The chemical problem at this site is how to grip a surface where aromatic rings, acidic side chains and a loop of small residues lie side by side. Covering a ring is usually favorable, but any polar group covered along with it loses water and needs a new partner. The target is a YbaB/EbfC family DNA-binding protein from Nocardia camponoti, and the binder is a 113-residue nanobody. Nothing here has been tested at the bench: all structures and changes in binding are computed.

Target sequence: MSAGEWRPDASEEARIEQVNAQMDAIRGSAFAADGSLSIETDLTGRITSLWIAEWAMDQHGPGALARLLRERHSAALRDARQTAENTFEGVRGV

Starting nanobody: QVQLQESGGGLVQPGGSLRLSCAASGTDSGIKNAGWYRQAPGKERELVASIFSGDKTYYAESVEGRFTISRDNVKNTLYLQMNSLKPEDTAMYYCRDYVRNSWGQGTQVTVSS

This is the structural model for those sequences.
Amino acid sequence: MSAGEWRPDASEEARIEQVNAQMDAIRGSAFAADGSLSIETDLTGRITSLWIAEWAMDQHGPGALARLLRERHSAALRDARQTAENTFEGVRGV
Amino acid sequence: QVQLQESGGGLVQPGGSLRLSCAASGTDSGIKNAGWYRQAPGKERELVASIFSGDKTYYAESVEGRFTISRDNVKNTLYLQMNSLKPEDTAMYYCRDYVRNSWGQGTQVTVSS
Repeated sequence: MSAGEWRPDASEEARIEQVNAQMDAIRGSAFAADGSLSIETDLTGRITSLWIAEWAMDQHGPGALARLLRERHSAALRDARQTAENTFEGVRGV
Repeated sequence: QVQLQESGGGLVQPGGSLRLSCAASGTDSGIKNAGWYRQAPGKERELVASIFSGDKTYYAESVEGRFTISRDNVKNTLYLQMNSLKPEDTAMYYCRDYVRNSWGQGTQVTVSS
């Protein structure tokens, strides 16, 4: 009987850490169709990248730009969650 | 001021391929955030594809899987590879630099038997 069989949590901890690292690396993105902004999030909704064109404020104004950002942030998060579904669906069959 | 010049359009049969190019001049920083738009006769101009920082891309649903946007920062050129072309892809195609909000003059793509 090996010592490895008597340490039930070690390999489980490694699998949990691998899954957490995979989830932490997932990103979702969204873009405004008029080219005025681009946004990327992680699975928790943290913004990991944001670009807003210098002309966006003049074209939209502050209120419309803020609404566009909120909507595109939500779209990026949905995209991240879809990527997570695709990623883990592919690994489950083992 | 930046100048954008499209090329590579033409007449092609259904199922054919074309590669559009958009050459940028008058800029030190090249093409960064940019996209392709198209306008068919009697229709409004629509987004076809965009490319942003980190090579993040977006495609209109009607072209996804058939078209590929890319750029070459050494040549300051934006590309649109169009495969499996359909008659409904017939339009004037324009490139747009999002950073400077500049448009090219367009190149015609006609897909017909």

Numbering runs sequentially along each chain and follows no antibody scheme. In the starting model, the binder's CDR2 residues F52, K56 and Y58 gather around target F31, while N33 in CDR1 rests on target W51. Framework residues Y37 and L47 meet target A33. From CDR3, R96 reaches target D34, Y98 lies against target G35 and W51, and N101 touches target W55. Each candidate is made from the best design so far and compared with it.

With N33A in place, predicted binding falls. The alanine in CDR1 still touches target W51, as the asparagine does, and binder L47 even gains a contact with target F31. The contacts therefore don't explain the loss, though a lone methyl group may cover the tryptophan less well. N33 stays.

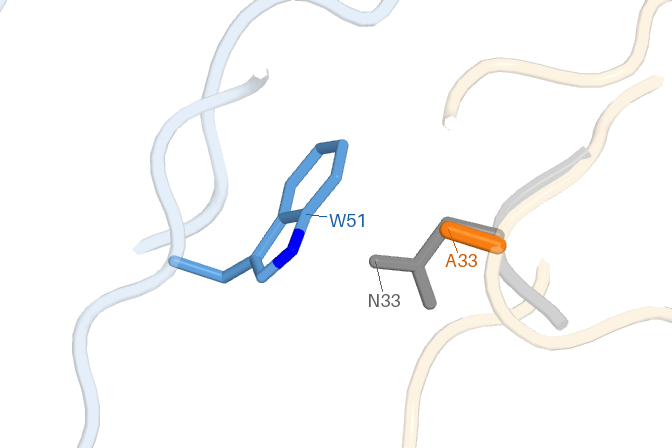
Binder replacement N33A beside target W51, with the old side chain in gray, the new one in orange and the target in blue. Here and below, any dashes link polar atoms that lie close in one sampled model; the text counts only contacts that most of the models share.

In the K56S variant, the binder's modelled hold on the target is about unchanged. Serine keeps this CDR2 position against target F31 but gives up the salt bridge to target E40. That bridge seems to add little, as is common when water competes for both charges. A tie doesn't displace the best design so far, so K56 remains.

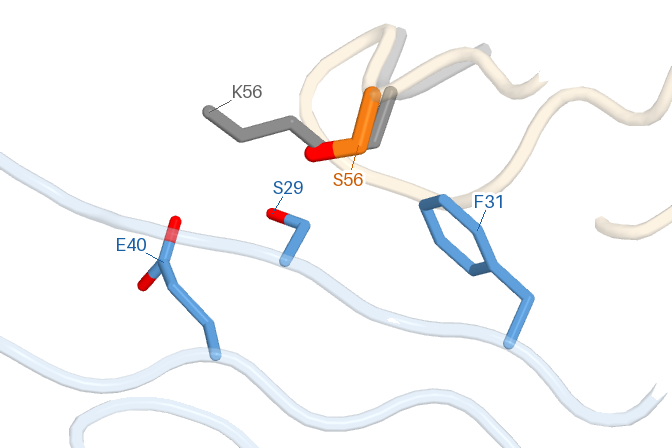
K56S on the binder, with target S29, F31 and E40.

For R96Y together with N101V, the model expects binding to fall sharply. Beforehand, R96 hydrogen-bonds to the backbone of target D34 and N101 leans on target W55. Afterward, the binder can't be placed reliably, so there are no new contacts to interpret. Either CDR3 replacement could be responsible, and both are dropped.

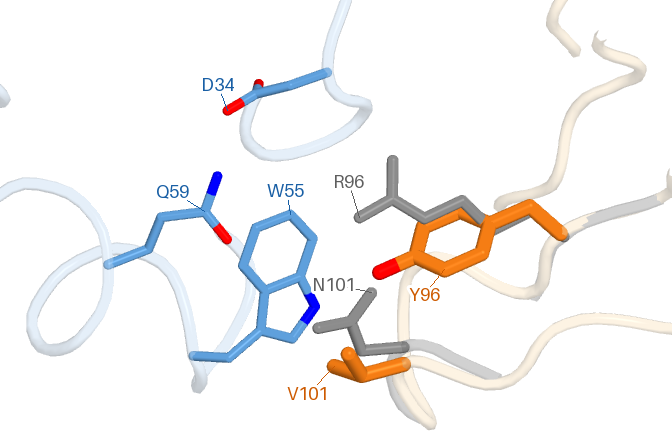
R96Y and N101V laid onto the earlier design's pose, with target D34, W55 and Q59.

The candidate carrying T57I and Y98N is predicted to be less able to bind the target. In CDR2, T57 only grazes target F31, and isoleucine finds no lasting contact. Y98 has more to lose: it covers target G35 and W51 and makes a backbone hydrogen bond to target W55, whereas asparagine just brushes target S49. The binder shifts, and its Y37 and L47 both let go of target A33. I suspect the missing ring, but the two replacements aren't separated here. Neither is kept.

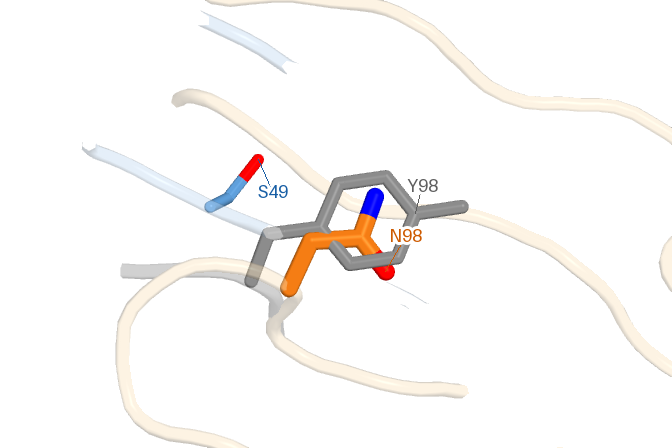
Y98N near target S49, with the old binder laid onto the new pose.

With Y98E and N101D in place, computed binding falls steeply. No trustworthy pose remains to show what becomes of the contacts with target G35, W51 and W55. Adding two carboxylates to a loop that lies against tryptophans could be costly, although this pair alone can't apportion the blame. The starting design stands.

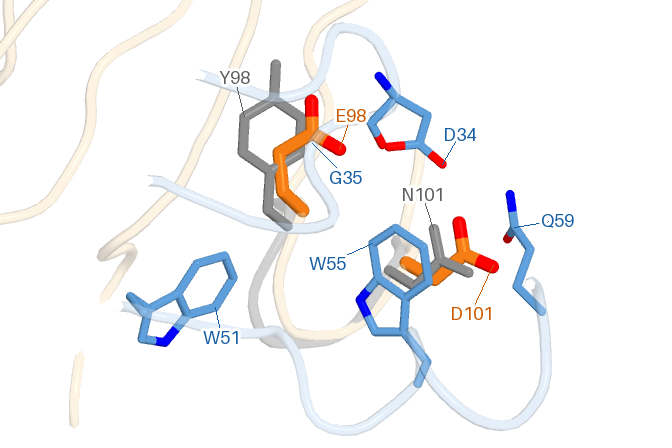
Y98E and N101D superimposed on the earlier pose, with target D34, G35, W51, W55 and Q59.

In the Y58F variant, the predicted hold is much the same. Without its hydroxyl, the CDR2 ring still sits on target F31 and also touches target S29 and A30. The hydroxyl looks dispensable, but the wider contact brings no clear benefit, so Y58 is retained.

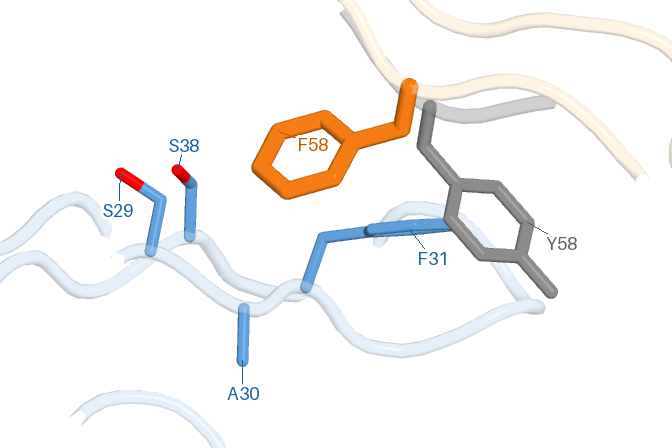
Y58F among target S29, A30, F31 and S38.

For N101S, the model expects binding to hold. Serine rests against target W55 as asparagine does, which suggests that this contact doesn't depend on the amide. The replacement isn't carried forward.

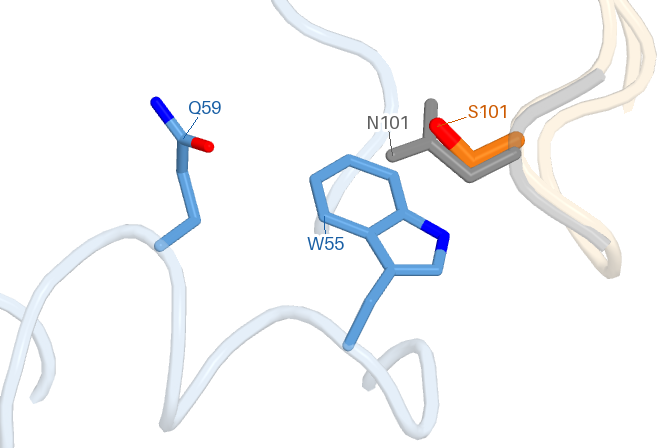
N101S with target W55 and Q59.

N101D alone is predicted to leave this binder about as able to bind the target as before. Aspartate has nearly the shape of asparagine and keeps the contact with target W55. In this particular sequence the added charge appears tolerable, but it earns nothing, and N101 stays.

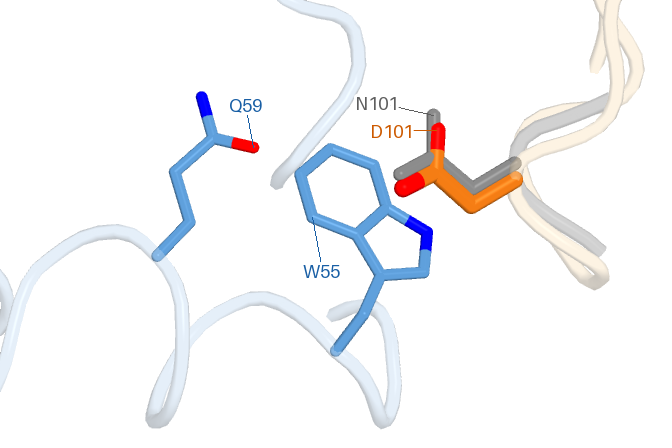
N101D alongside target W55 and Q59.

With R96V in place, predicted binding drops a long way. The hydrogen bond to the backbone of target D34 disappears, valine makes no steady contact of its own, and the pose moves. A short, branched hydrocarbon can't donate a hydrogen bond, so I infer that position 96 anchors CDR3 through a long, positively charged donor. That would also fit the earlier loss in the pair containing R96Y. The valine is discarded.

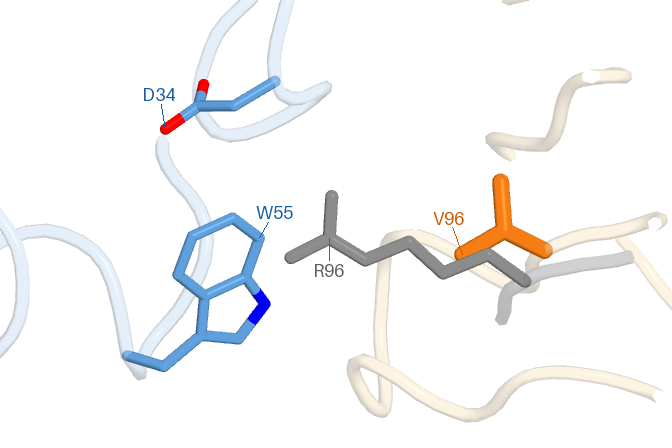
R96V with target D34 and W55.

In the N33L variant, the computed grip is essentially unchanged. Leucine keeps the contact with target W51 while the interface rearranges around it. Binder S50 takes over from Y37 in hydrogen-bonding to the backbone of target A33, binder F52 trades target S38 and W51 for that same alanine, and binder S53 meets target F31. Set beside N33A, this suggests that size matters more than polarity at binder position 33. The leucine isn't adopted.

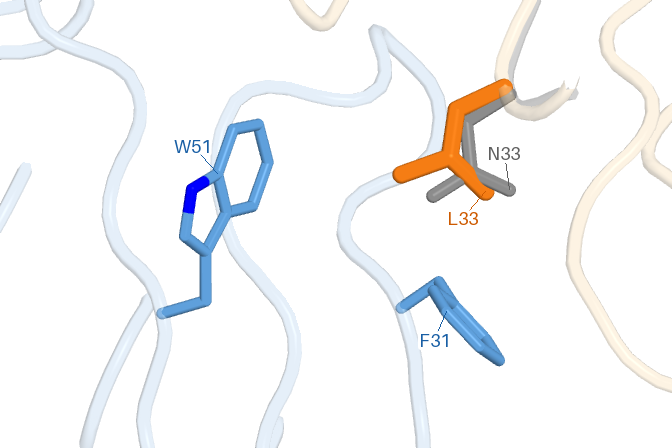
N33L near target F31 and W51, with the old binder laid onto the new pose.

For F52S, the model expects binding to stay about level. Phenylalanine spans target F31, S38 and W51, while serine reaches only F31. Binder Y98 picks up a contact with target F31, which may compensate. Either way, a large hydrophobic group doesn't seem essential at this CDR2 position. The best design so far is still the starting one.

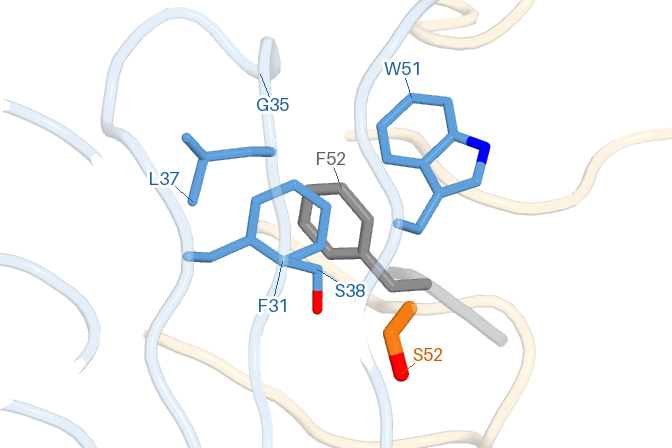
F52S with target F31, G35, L37, S38 and W51.

Combining N33A and N101D is expected to leave the binder far less able to bind the target. The original residues touch target W51 and W55 respectively, and the variant has no dependable pose. Singly, the alanine gives a plain loss and the aspartate about none, so the pair does worse than its parts would suggest. Perhaps a weaker fit at one tryptophan makes a charge at the other harder to bear. The pair is set aside.

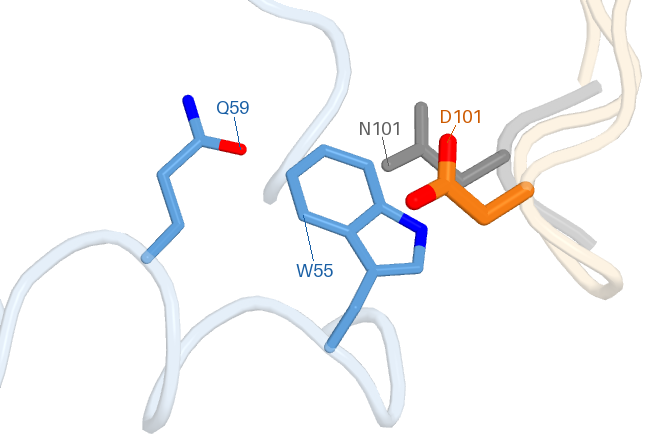
The N101D replacement of this pair, with target W55 and Q59.

With Y98E alone in place, modelled binding falls heavily. Tyrosine lies across target G35 and W51 and has its backbone hydrogen bond to target W55, but with glutamate the model finds no convincing placement. This replacement is thus enough to account for the earlier result with Y98E and N101D. A broad ring probably suits the glycine and tryptophan surface better than a water-loving group does, which agrees with the candidate containing Y98N. Y98 stays.

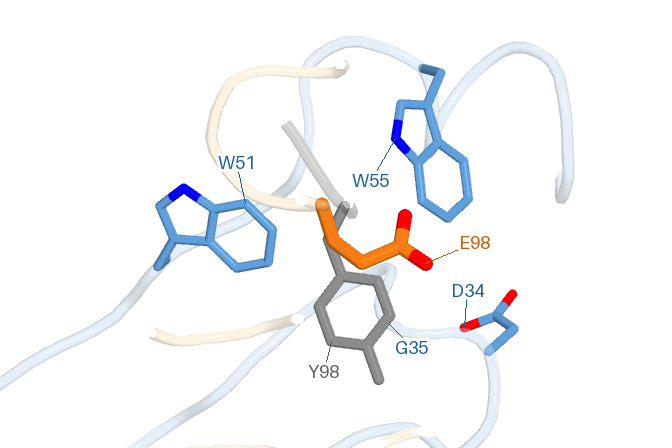
Y98E laid onto the earlier design's pose, with target D34, G35, W51 and W55.

In the F52H variant, the binder's predicted hold on the target is stronger. Histidine keeps the contact with target F31 and loses those with S38 and W51, so the contacts don't explain the gain. Since serine only ties with phenylalanine, one possibility is that this mixed aromatic and polar patch prefers a side chain with both a ring and a polar group. This candidate becomes the best design so far.

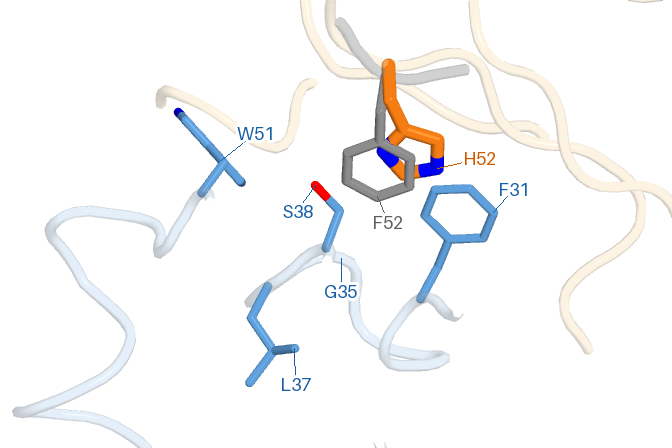
F52H with target F31, G35, L37, S38 and W51.

For G30S together with H52Y, the model expects binding to rise. Binder position 30, in CDR1, has no steady target contact before or after. Tyrosine at 52 keeps target F31 and regains S38 and W51, and binder K56 adds a hydrogen bond to target S49. Tyrosine fits the idea of a polar ring, now with longer reach, but serine could also help by making CDR1 less flexible. The credit can't be divided, and both replacements are carried forward.

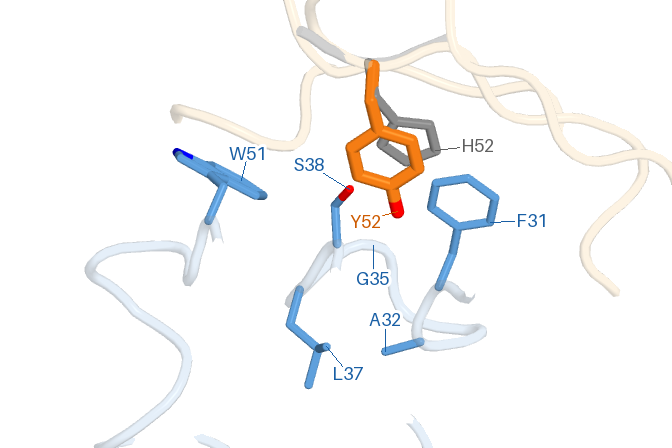
H52Y with target F31, A32, G35, L37, S38 and W51.

R96K is predicted to leave this binder better able to bind the target. Lysine hydrogen-bonds to the backbone of target D34 just as arginine does, preserving the long, positive donor that valine and tyrosine don't provide. The contacts don't show why it does better, though its smaller charged tip may fit the loop more easily. K96 joins S30 and Y52 in the best design so far.

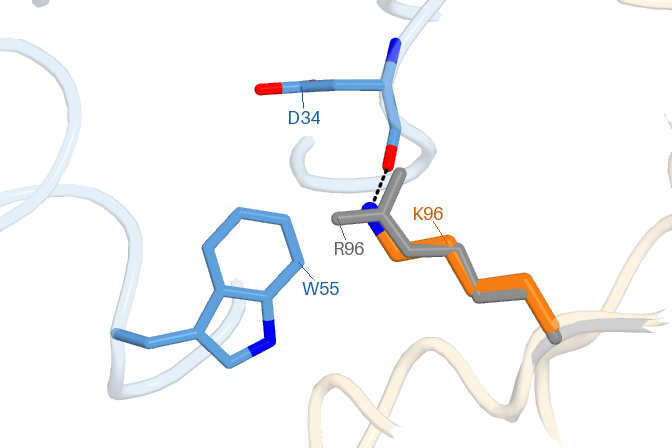
R96K with target D34 and W55.

With N101D placed in this updated design, predicted binding falls sharply. Aspartate still touches target W55, as asparagine does, so the contacts offer no explanation. The same replacement is about neutral in the starting sequence, which suggests that its cost depends on what occupies binder positions 30, 52 or 96. The carboxylate might compete for K96, for example, but that is a guess. N101 is kept.

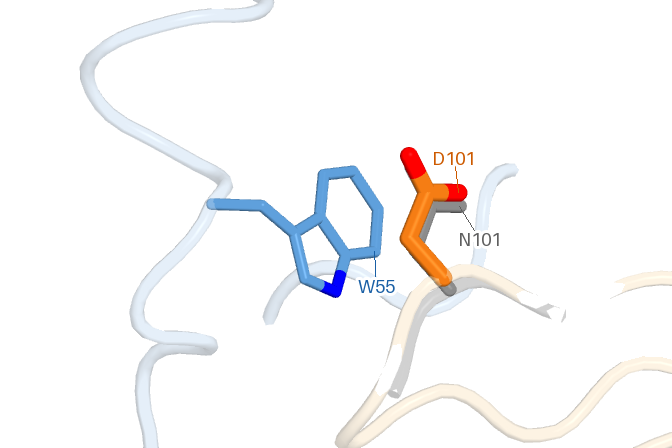
N101D beside target W55.

The best design overall carries G30S, F52Y and R96K. It is predicted to bind far better than the starting nanobody, and its interface is modelled with confidence.

Final sequence: QVQLQESGGGLVQPGGSLRLSCAASGTDSSIKNAGWYRQAPGKERELVASIYSGDKTYYAESVEGRFTISRDNVKNTLYLQMNSLKPEDTAMYYCKDYVRNSWGQGTQVTVSS

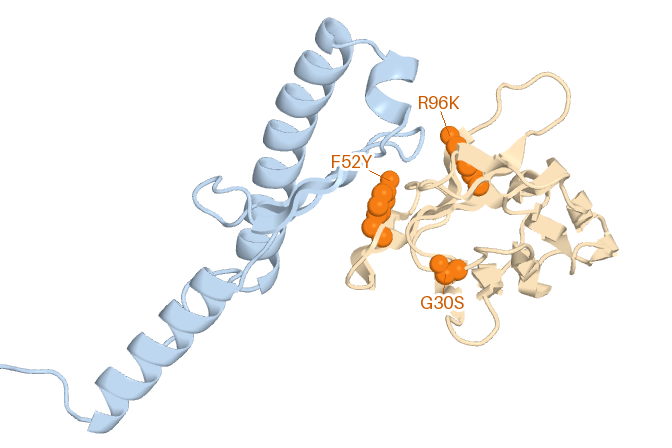
The whole final complex, with the target in pale blue, the binder in pale orange and the side chains changed by G30S, F52Y and R96K as orange spheres.

For this target, the predictions favor two anchors in the binder's CDR3. One is a long, positive hydrogen-bond donor at 96 for the backbone of target D34, with lysine ahead of arginine. The other is tyrosine at 98, lying over target G35 and W51. In CDR2 they favor a polar ring at 52 against target F31, and the best result comes from tyrosine, which also spans target S38 and W51 but is tested only together with G30S. Binder Y37 and L47 support the interface at target A33, though neither is varied.

There is more freedom at binder 56, where lysine or serine serves, at 58, where tyrosine or phenylalanine does, and at 33, where asparagine or leucine covers target W51. Position 101 looks safest with a small, neutral polar residue against target W55. The predictions argue against shrinking binder 33 to alanine, giving up the positive donor at 96 or the ring at 98, and putting aspartate at 101, which can look harmless in one sequence and be very costly in a close relative.